User: The target is xanthine-guanine phosphoribosyltransferase.

Target sequence: MSSPNNDDSHVWVTWDDYNRLIEKLALQVYQSGWEFDQILCLARGGVRVGDVMSRIYDVPLGILATSSYREAAGTKQGELDIAQFITITRGTLSGRVLLVDDMVDTGMTFNRVFNHLKEQFPAITELRSAVLWWKGHSQVTPDYFVDKLPTNPWIHQPFEDYDSLRPHQLEAWIRKGSR

Starting binder sequence: SLEAFILEVLAGNFEEKRRLVPRLVRAGKRDPARFERVARRVIASGALTRHQRGVLRHLIEEVQ

Co-folded model of the target and the binder:
Amino acid sequence: MSSPNNDDSHVWVTWDDYNRLIEKLALQVYQSGWEFDQILCLARGGVRVGDVMSRIYDVPLGILATSSYREAAGTKQGELDIAQFITITRGTLSGRVLLVDDMVDTGMTFNRVFNHLKEQFPAITELRSAVLWWKGHSQVTPDYFVDKLPTNPWIHQPFEDYDSLRPHQLEAWIRKGSR
Amino acid sequence: SLEAFILEVLAGNFEEKRRLVPRLVRAGKRDPARFERVARRVIASGALTRHQRGVLRHLIEEVQ
């Protein structure tokens, strides 16, 4: 078992840790005194954060899908694709909006999303960001964050194994008692 | 074998990885060149998911 809390290579986040981080983020936003009308989360990483926070604040939750894509011959590899439409429970994205995700790594996604939102949703009057982890190499400062990490560790989130788990493995996985 | 150990670690659940990753890193640091050679062969094999390849690439860098 890794003993030092400052192991810069790996950060292990249990479900309990993950839930406590969201609660801390919600508290930080509340203590700032800033009031907002809607939460917008980035899928997939921000969905759990957005869900919990929207319940705590009792505000609508919008979901914005993002992905990277490339065109033929790799000439546009690494470009961020942002969904043209947002899934929301009422009206349009407007007013004071809190944008949430799980982390800011390089900041490139947040920059592009911010610009996209300001251009496409002119009814937004204020836009602020909140994340669980802010990595130290990022060029973007989130408005709210729980942990700023001075290095670039691999953050092992509690659902990370699902990126590798495939349907045919589920029976054995369940018998192993995964938690 | 080192290859079998790599595969065991990558297939483990969260708690198994939390326990076994430090052991694998220590084993790799004893002979980083061997670790990299075996790990890259495993990456090239087509047996791993995208996520598992990412983890193993991280470990290659870590053991240097």

Advisor: All structures and binding changes here are computed predictions, not measurements.

User: Is the binder mutant with N to E at position 13 and E to Y at position 62 predicted to bind more strongly than the starting design?

Advisor: No, more weakly. Position 13 is in a loop and 62 in helix 4. Neither design has a reliable placement on the target, so contacts cannot explain the drop. The starting design remains the reference.

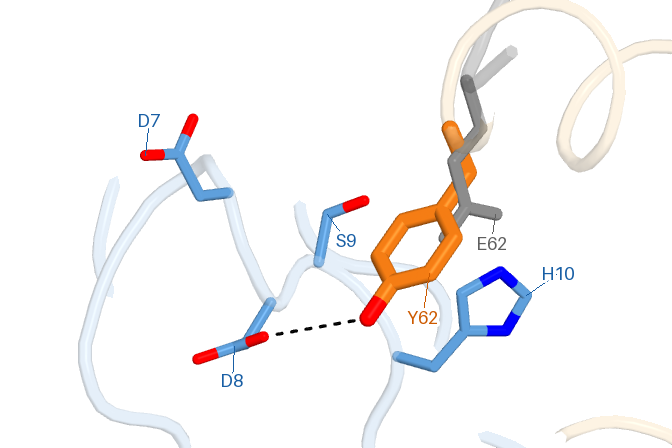
E to Y at position 62 near target D7, D8, S9 and H10, with the old side chain gray, the new one orange and target residues blue. Throughout, dashed lines are the polar contacts of just the one model drawn; only those that persist from model to model count as bonds in the text.

User: Is predicted binding preserved with L to Q at position 59?

Advisor: Preserved and greatly improved. The binder now takes a defined position, with Q59 in helix 4 hydrogen-bonding to target H10. A leucine side chain cannot make that bond, so the amide plausibly helps fix the orientation. This mutant becomes the reference.

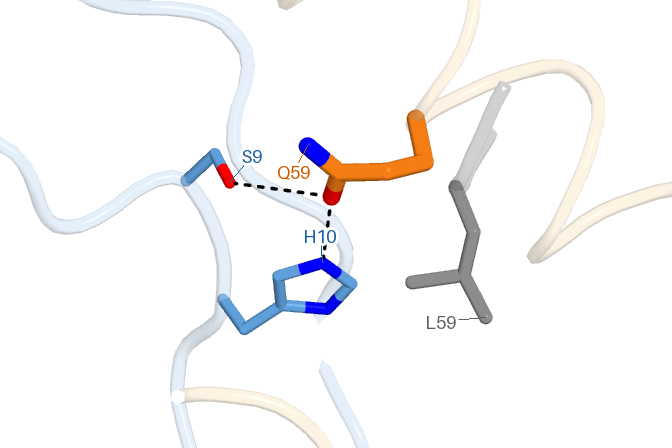
L to Q at position 59, beside target S9 and H10.

User: Do F to P at position 14 and R to Y at position 50 hurt predicted binding?

Advisor: Yes, badly. In the reference, F14 in helix 2 nestles among target W12, V13, T14, H156, P158 and E160, and its backbone hydrogen-bonds to D161. R50 in helix 4 touches target R70. The mutant has no dependable docking arrangement. Proline lacks both the aromatic ring and a backbone NH, making it a likely culprit, though the two replacements are not separated.

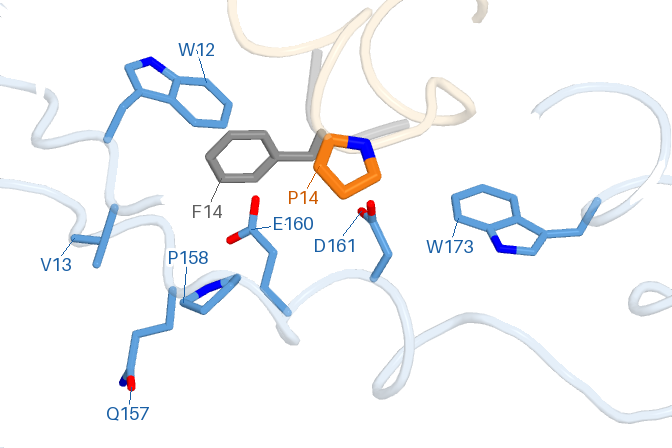
F to P at position 14, with target W12, V13, P158 and D161.

User: Are N to Y at position 13 and H to N at position 51 likely to harm the interaction?

Advisor: Yes, the predicted loss is large. The reference rests N13 against target W173, and H51 in helix 4 against target W154, E160 and D163. The mutant cannot be placed with confidence. Tyrosine may be too bulky, or asparagine may cover less surface than the histidine ring.

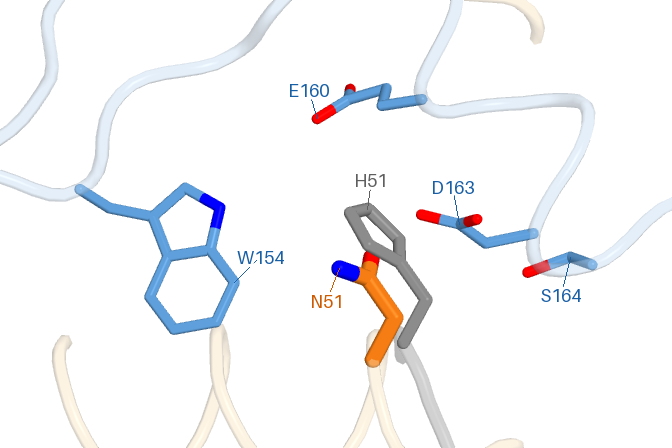
H to N at position 51, near target W154, E160 and D163.

User: Stronger or weaker in the model: V to T at position 55 with E to F at position 62?

Advisor: Much weaker, and the binding arrangement becomes uncertain. V55 in helix 4 normally lies against target W154 and H156, and E62 against target S9. Threonine matches valine's shape but brings a hydroxyl to those rings, while phenylalanine puts a nonpolar group beside a polar loop. Either could be costly.

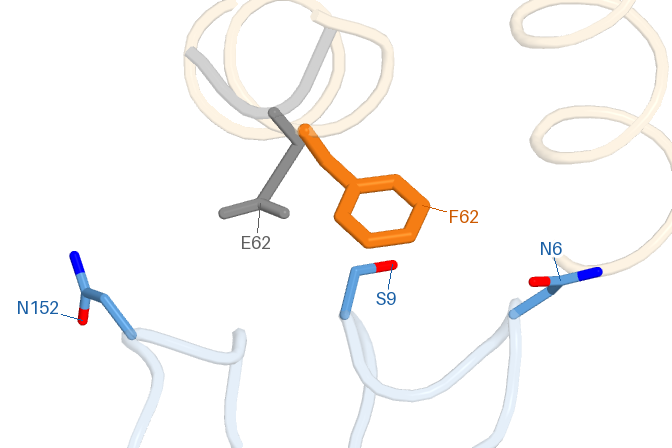
E to F at position 62, near target N6, S9 and N152.

User: After E to M at position 16 and H to Y at position 51, does predicted binding go down?

Advisor: Yes, sharply, and no clear placement remains. E16 in helix 2 forms a salt bridge with target K176, which neutral methionine cannot do. Tyrosine keeps a ring at 51, but may be too large for histidine's spot by target W154, E160 and D163.

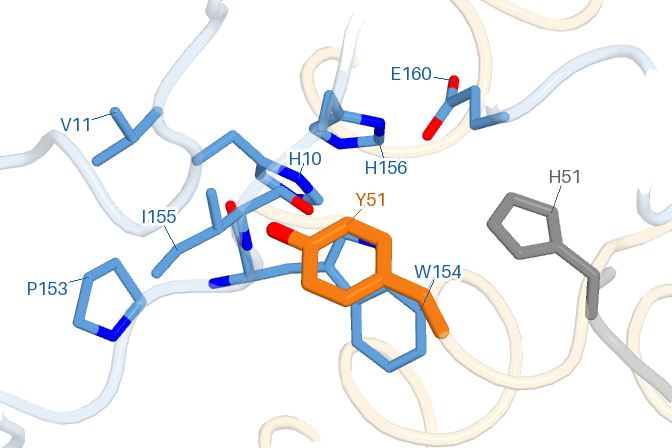
H to Y at position 51, overlaid on the reference pose, with target W154, H156 and E160.

User: Does F to P at position 14 with R to K at position 50 give a stronger predicted binder than the reference?

Advisor: No, a far weaker one, again without a reliable pose. Lysine keeps the charge of R50, next to target R70, so this is the gentler replacement. That adds to the suspicion that giving up F14's broad contact for proline does the damage.

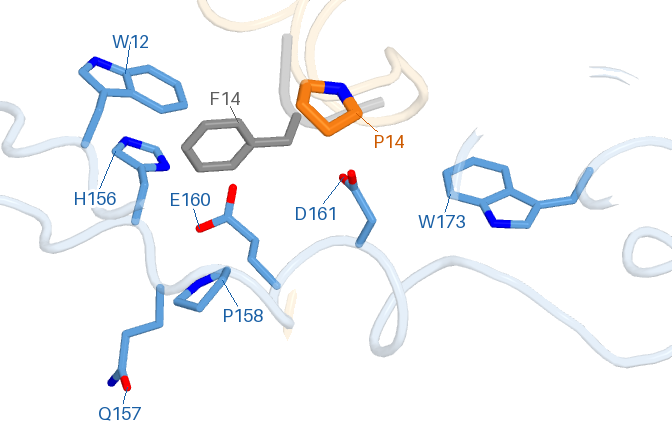
F to P at position 14, with target W12, H156, P158 and D161.

User: Is modelled binding preserved with V to W at position 55 and Q to H at position 59?

Advisor: No, it is reduced. W55 keeps target W154 and hydrogen-bonds to E160, but loses H156. H59 touches target H10 without glutamine's hydrogen bond. Binder E62 gains a hydrogen bond to H10 and binder T49 reaches target R166, yet binder K17 and H51 lose their contacts with E160, and T49 its hydrogen bond to target S164. The large indole may be shifting the interface. The reference still carries only Q59.

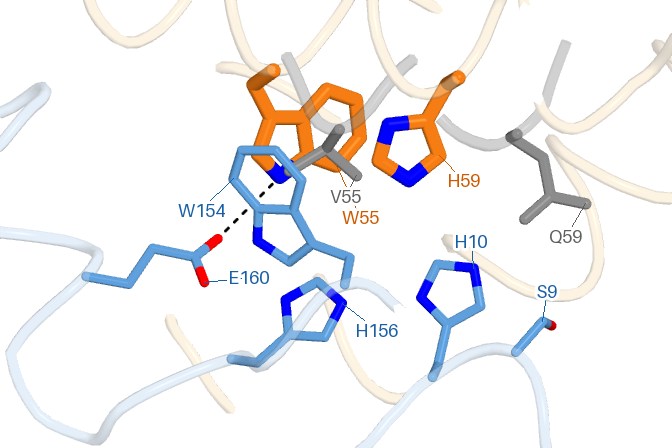
V to W at position 55 and Q to H at position 59, with target H10, W154, H156 and E160.

User: Would V to L at position 55 and E to Q at position 62 hurt predicted binding?

Advisor: No, they help. L55 retains target W154 and H156, and Q62 retains target S9. Binder Q59 now also lies against target H10, though binder K17 loses its salt bridge to target E160. Leucine may fill the space better, and glutamine removes a negative charge near the target's acidic D7 loop. The credit cannot be divided, and both replacements join the reference.

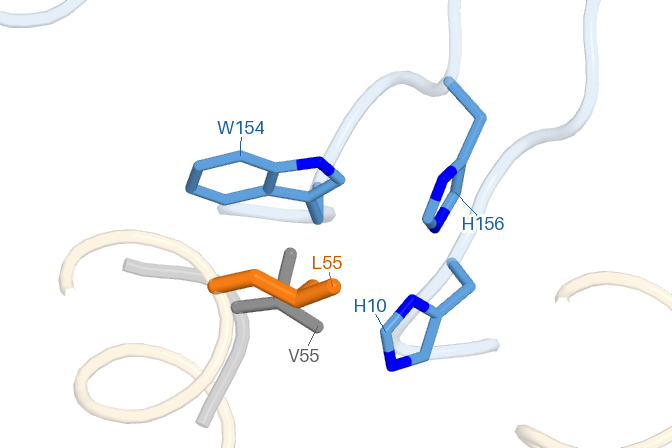
V to L at position 55, with target H10, W154 and H156.

User: Is the interaction likely to suffer from G to F at position 54 and L to Q at position 55?

Advisor: Yes, severely in the prediction, which no longer settles on a pose. G54 in helix 4 only grazes target W154, and a phenyl ring may not fit there. Glutamine, like threonine earlier, brings polarity to a position facing the rings of target W154 and H156.

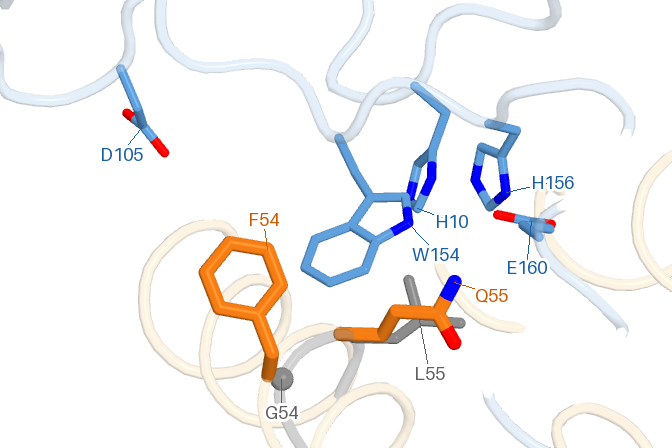
G to F at position 54 and L to Q at position 55, overlaid on the reference pose, with target W154 and H156.

User: Is predicted binding stronger or weaker with R to Q at position 18 and H to E at position 51?

Advisor: Far weaker, with no trustworthy placement. R18 in helix 2 lies against target W12, and glutamine is shorter and uncharged. H51 touches target W154 and D163, so glutamate would bring a negative charge to an already acidic patch. Repulsion is plausible, though not isolated.

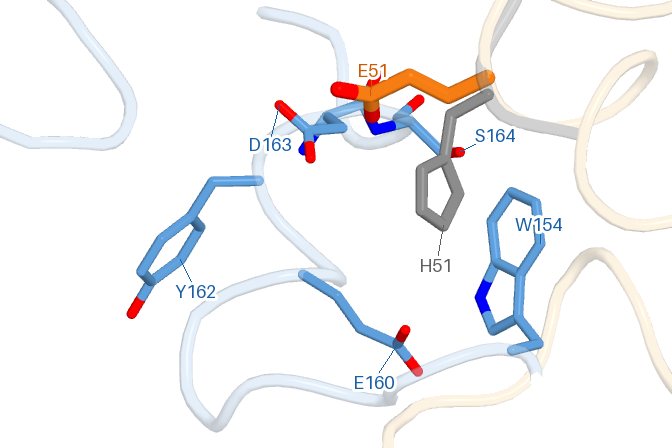
H to E at position 51, overlaid on the reference pose, with target W154, E160 and D163.

User: Does computed binding drop after Q to R at position 52 and H to P at position 58?

Advisor: Yes, steeply, and the docking becomes unclear. Both are in helix 4. Q52 touches target S164, while H58 rests on target P153 and W154 and hydrogen-bonds to the backbones of S9 and W154. Proline cannot make those bonds and probably distorts the helix. Arginine's share is unknown.

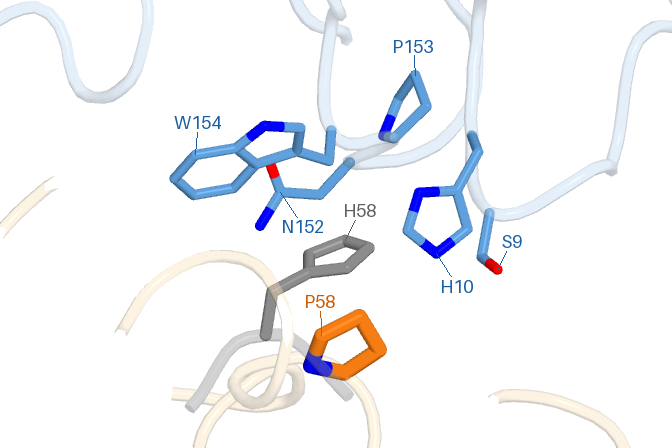
H to P at position 58, overlaid on the reference pose, with target S9, P153 and W154.

User: Is the mutant with F to M at position 14 and R to K at position 18 predicted to beat the reference?

Advisor: No, it is weaker. M14 keeps target W12, H156 and the backbone bond to D161, but loses V13, Q157 and P158. K18 still touches W12, while binder T49 loses target S164. The smaller footprint at 14 suggests that a flexible chain fills this site less well than a ring.

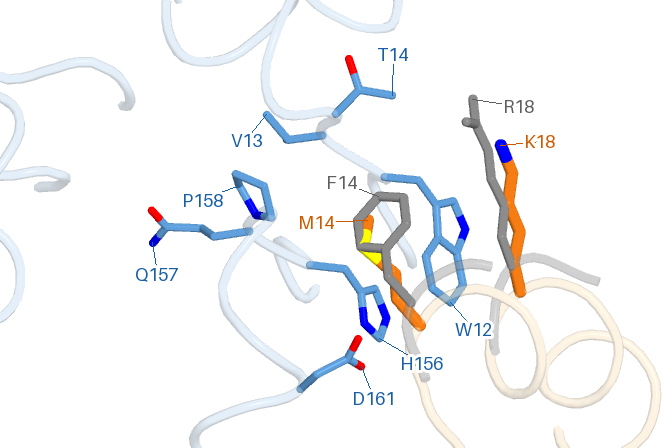
F to M at position 14 and R to K at position 18, with target W12, V13, H156 and P158.

User: Does predicted binding hold up with G to A at position 54 and H to F at position 58?

Advisor: It holds and improves. A54 makes fuller contact with target W154, and alanine generally favors helices more than glycine does. F58 gives up histidine's hydrogen bonds but spreads across target S9, H10, P153 and W154, while binder Q59 lies less closely against H10. Better nonpolar contact apparently outweighs the losses. The reference takes both replacements.

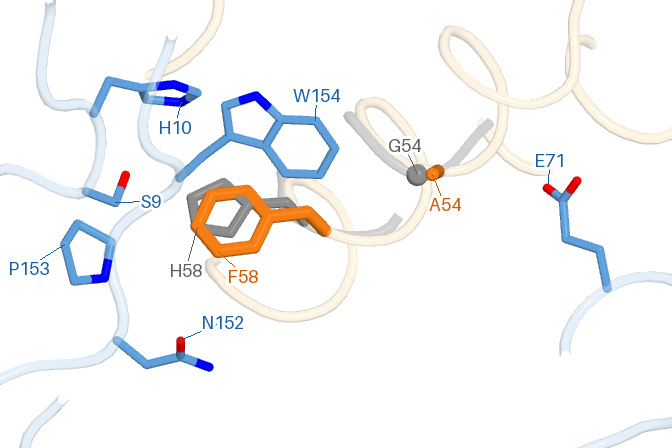
G to A at position 54 and H to F at position 58, with target S9, H10, P153 and W154.

User: Do K to R at position 17 and T to V at position 49 hurt modelled binding?

Advisor: No, they help. K17 in helix 2 touches only target W12, whereas R17 keeps that contact and forms salt bridges with target E160 and D161. In the loop before helix 4, V49 loses threonine's hydrogen bond to target S164 but still touches S164 and R166. Binder H51 gains a hydrogen bond to E160. Arginine's broad charged group is a likely contributor, though it is not tried alone. Both replacements carry forward.

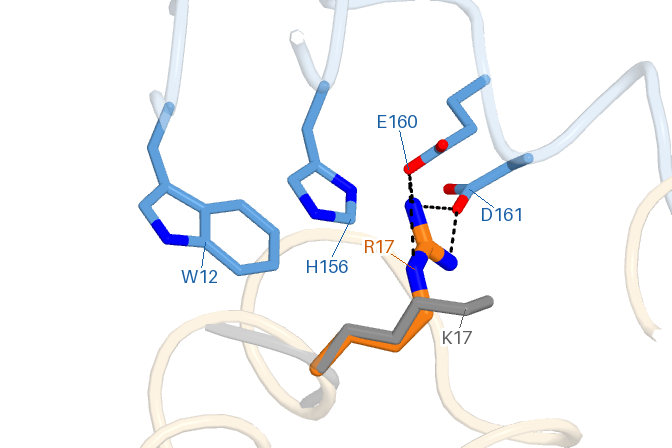
K to R at position 17, with target W12, H156, E160 and D161.

User: Which design is best overall, and what does this target want?

Advisor: That last mutant, which has a confidently modelled interface and is predicted to bind far better than the start. It carries R17, V49, A54, L55, F58, Q59 and Q62.

Final binder sequence: SLEAFILEVLAGNFEERRRLVPRLVRAGKRDPARFERVARRVIASGALVRHQRALLRFQIEQVQ

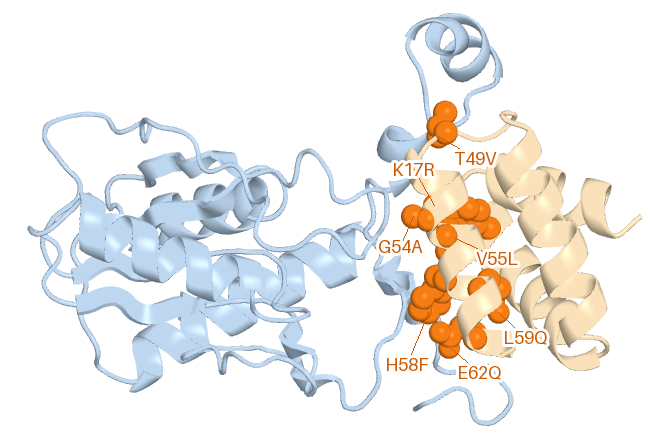
The final complex, with the target pale blue, the binder pale orange and side chains that differ from the start as orange spheres.

The predictions favor covering the target's strand residues H10, W12, W154 and H156 with binder helices 2 and 4. That means an aromatic ring at 14 against W12 and H156, and small A54, aliphatic L55 and aromatic F58 around W154. Polar partners complete the interface: Q59 for target H10, R17 for acidic E160 and D161, and H51 for E160. Q59 is the only replacement whose predicted benefit is shown alone.

The predictions argue against proline at 14 or 58, methionine at 14, polar side chains or tryptophan at 55, a large residue at 54, aromatics at 62, and replacing H51 with N, Y or E. These cautions all come from paired replacements, so each remains an inference.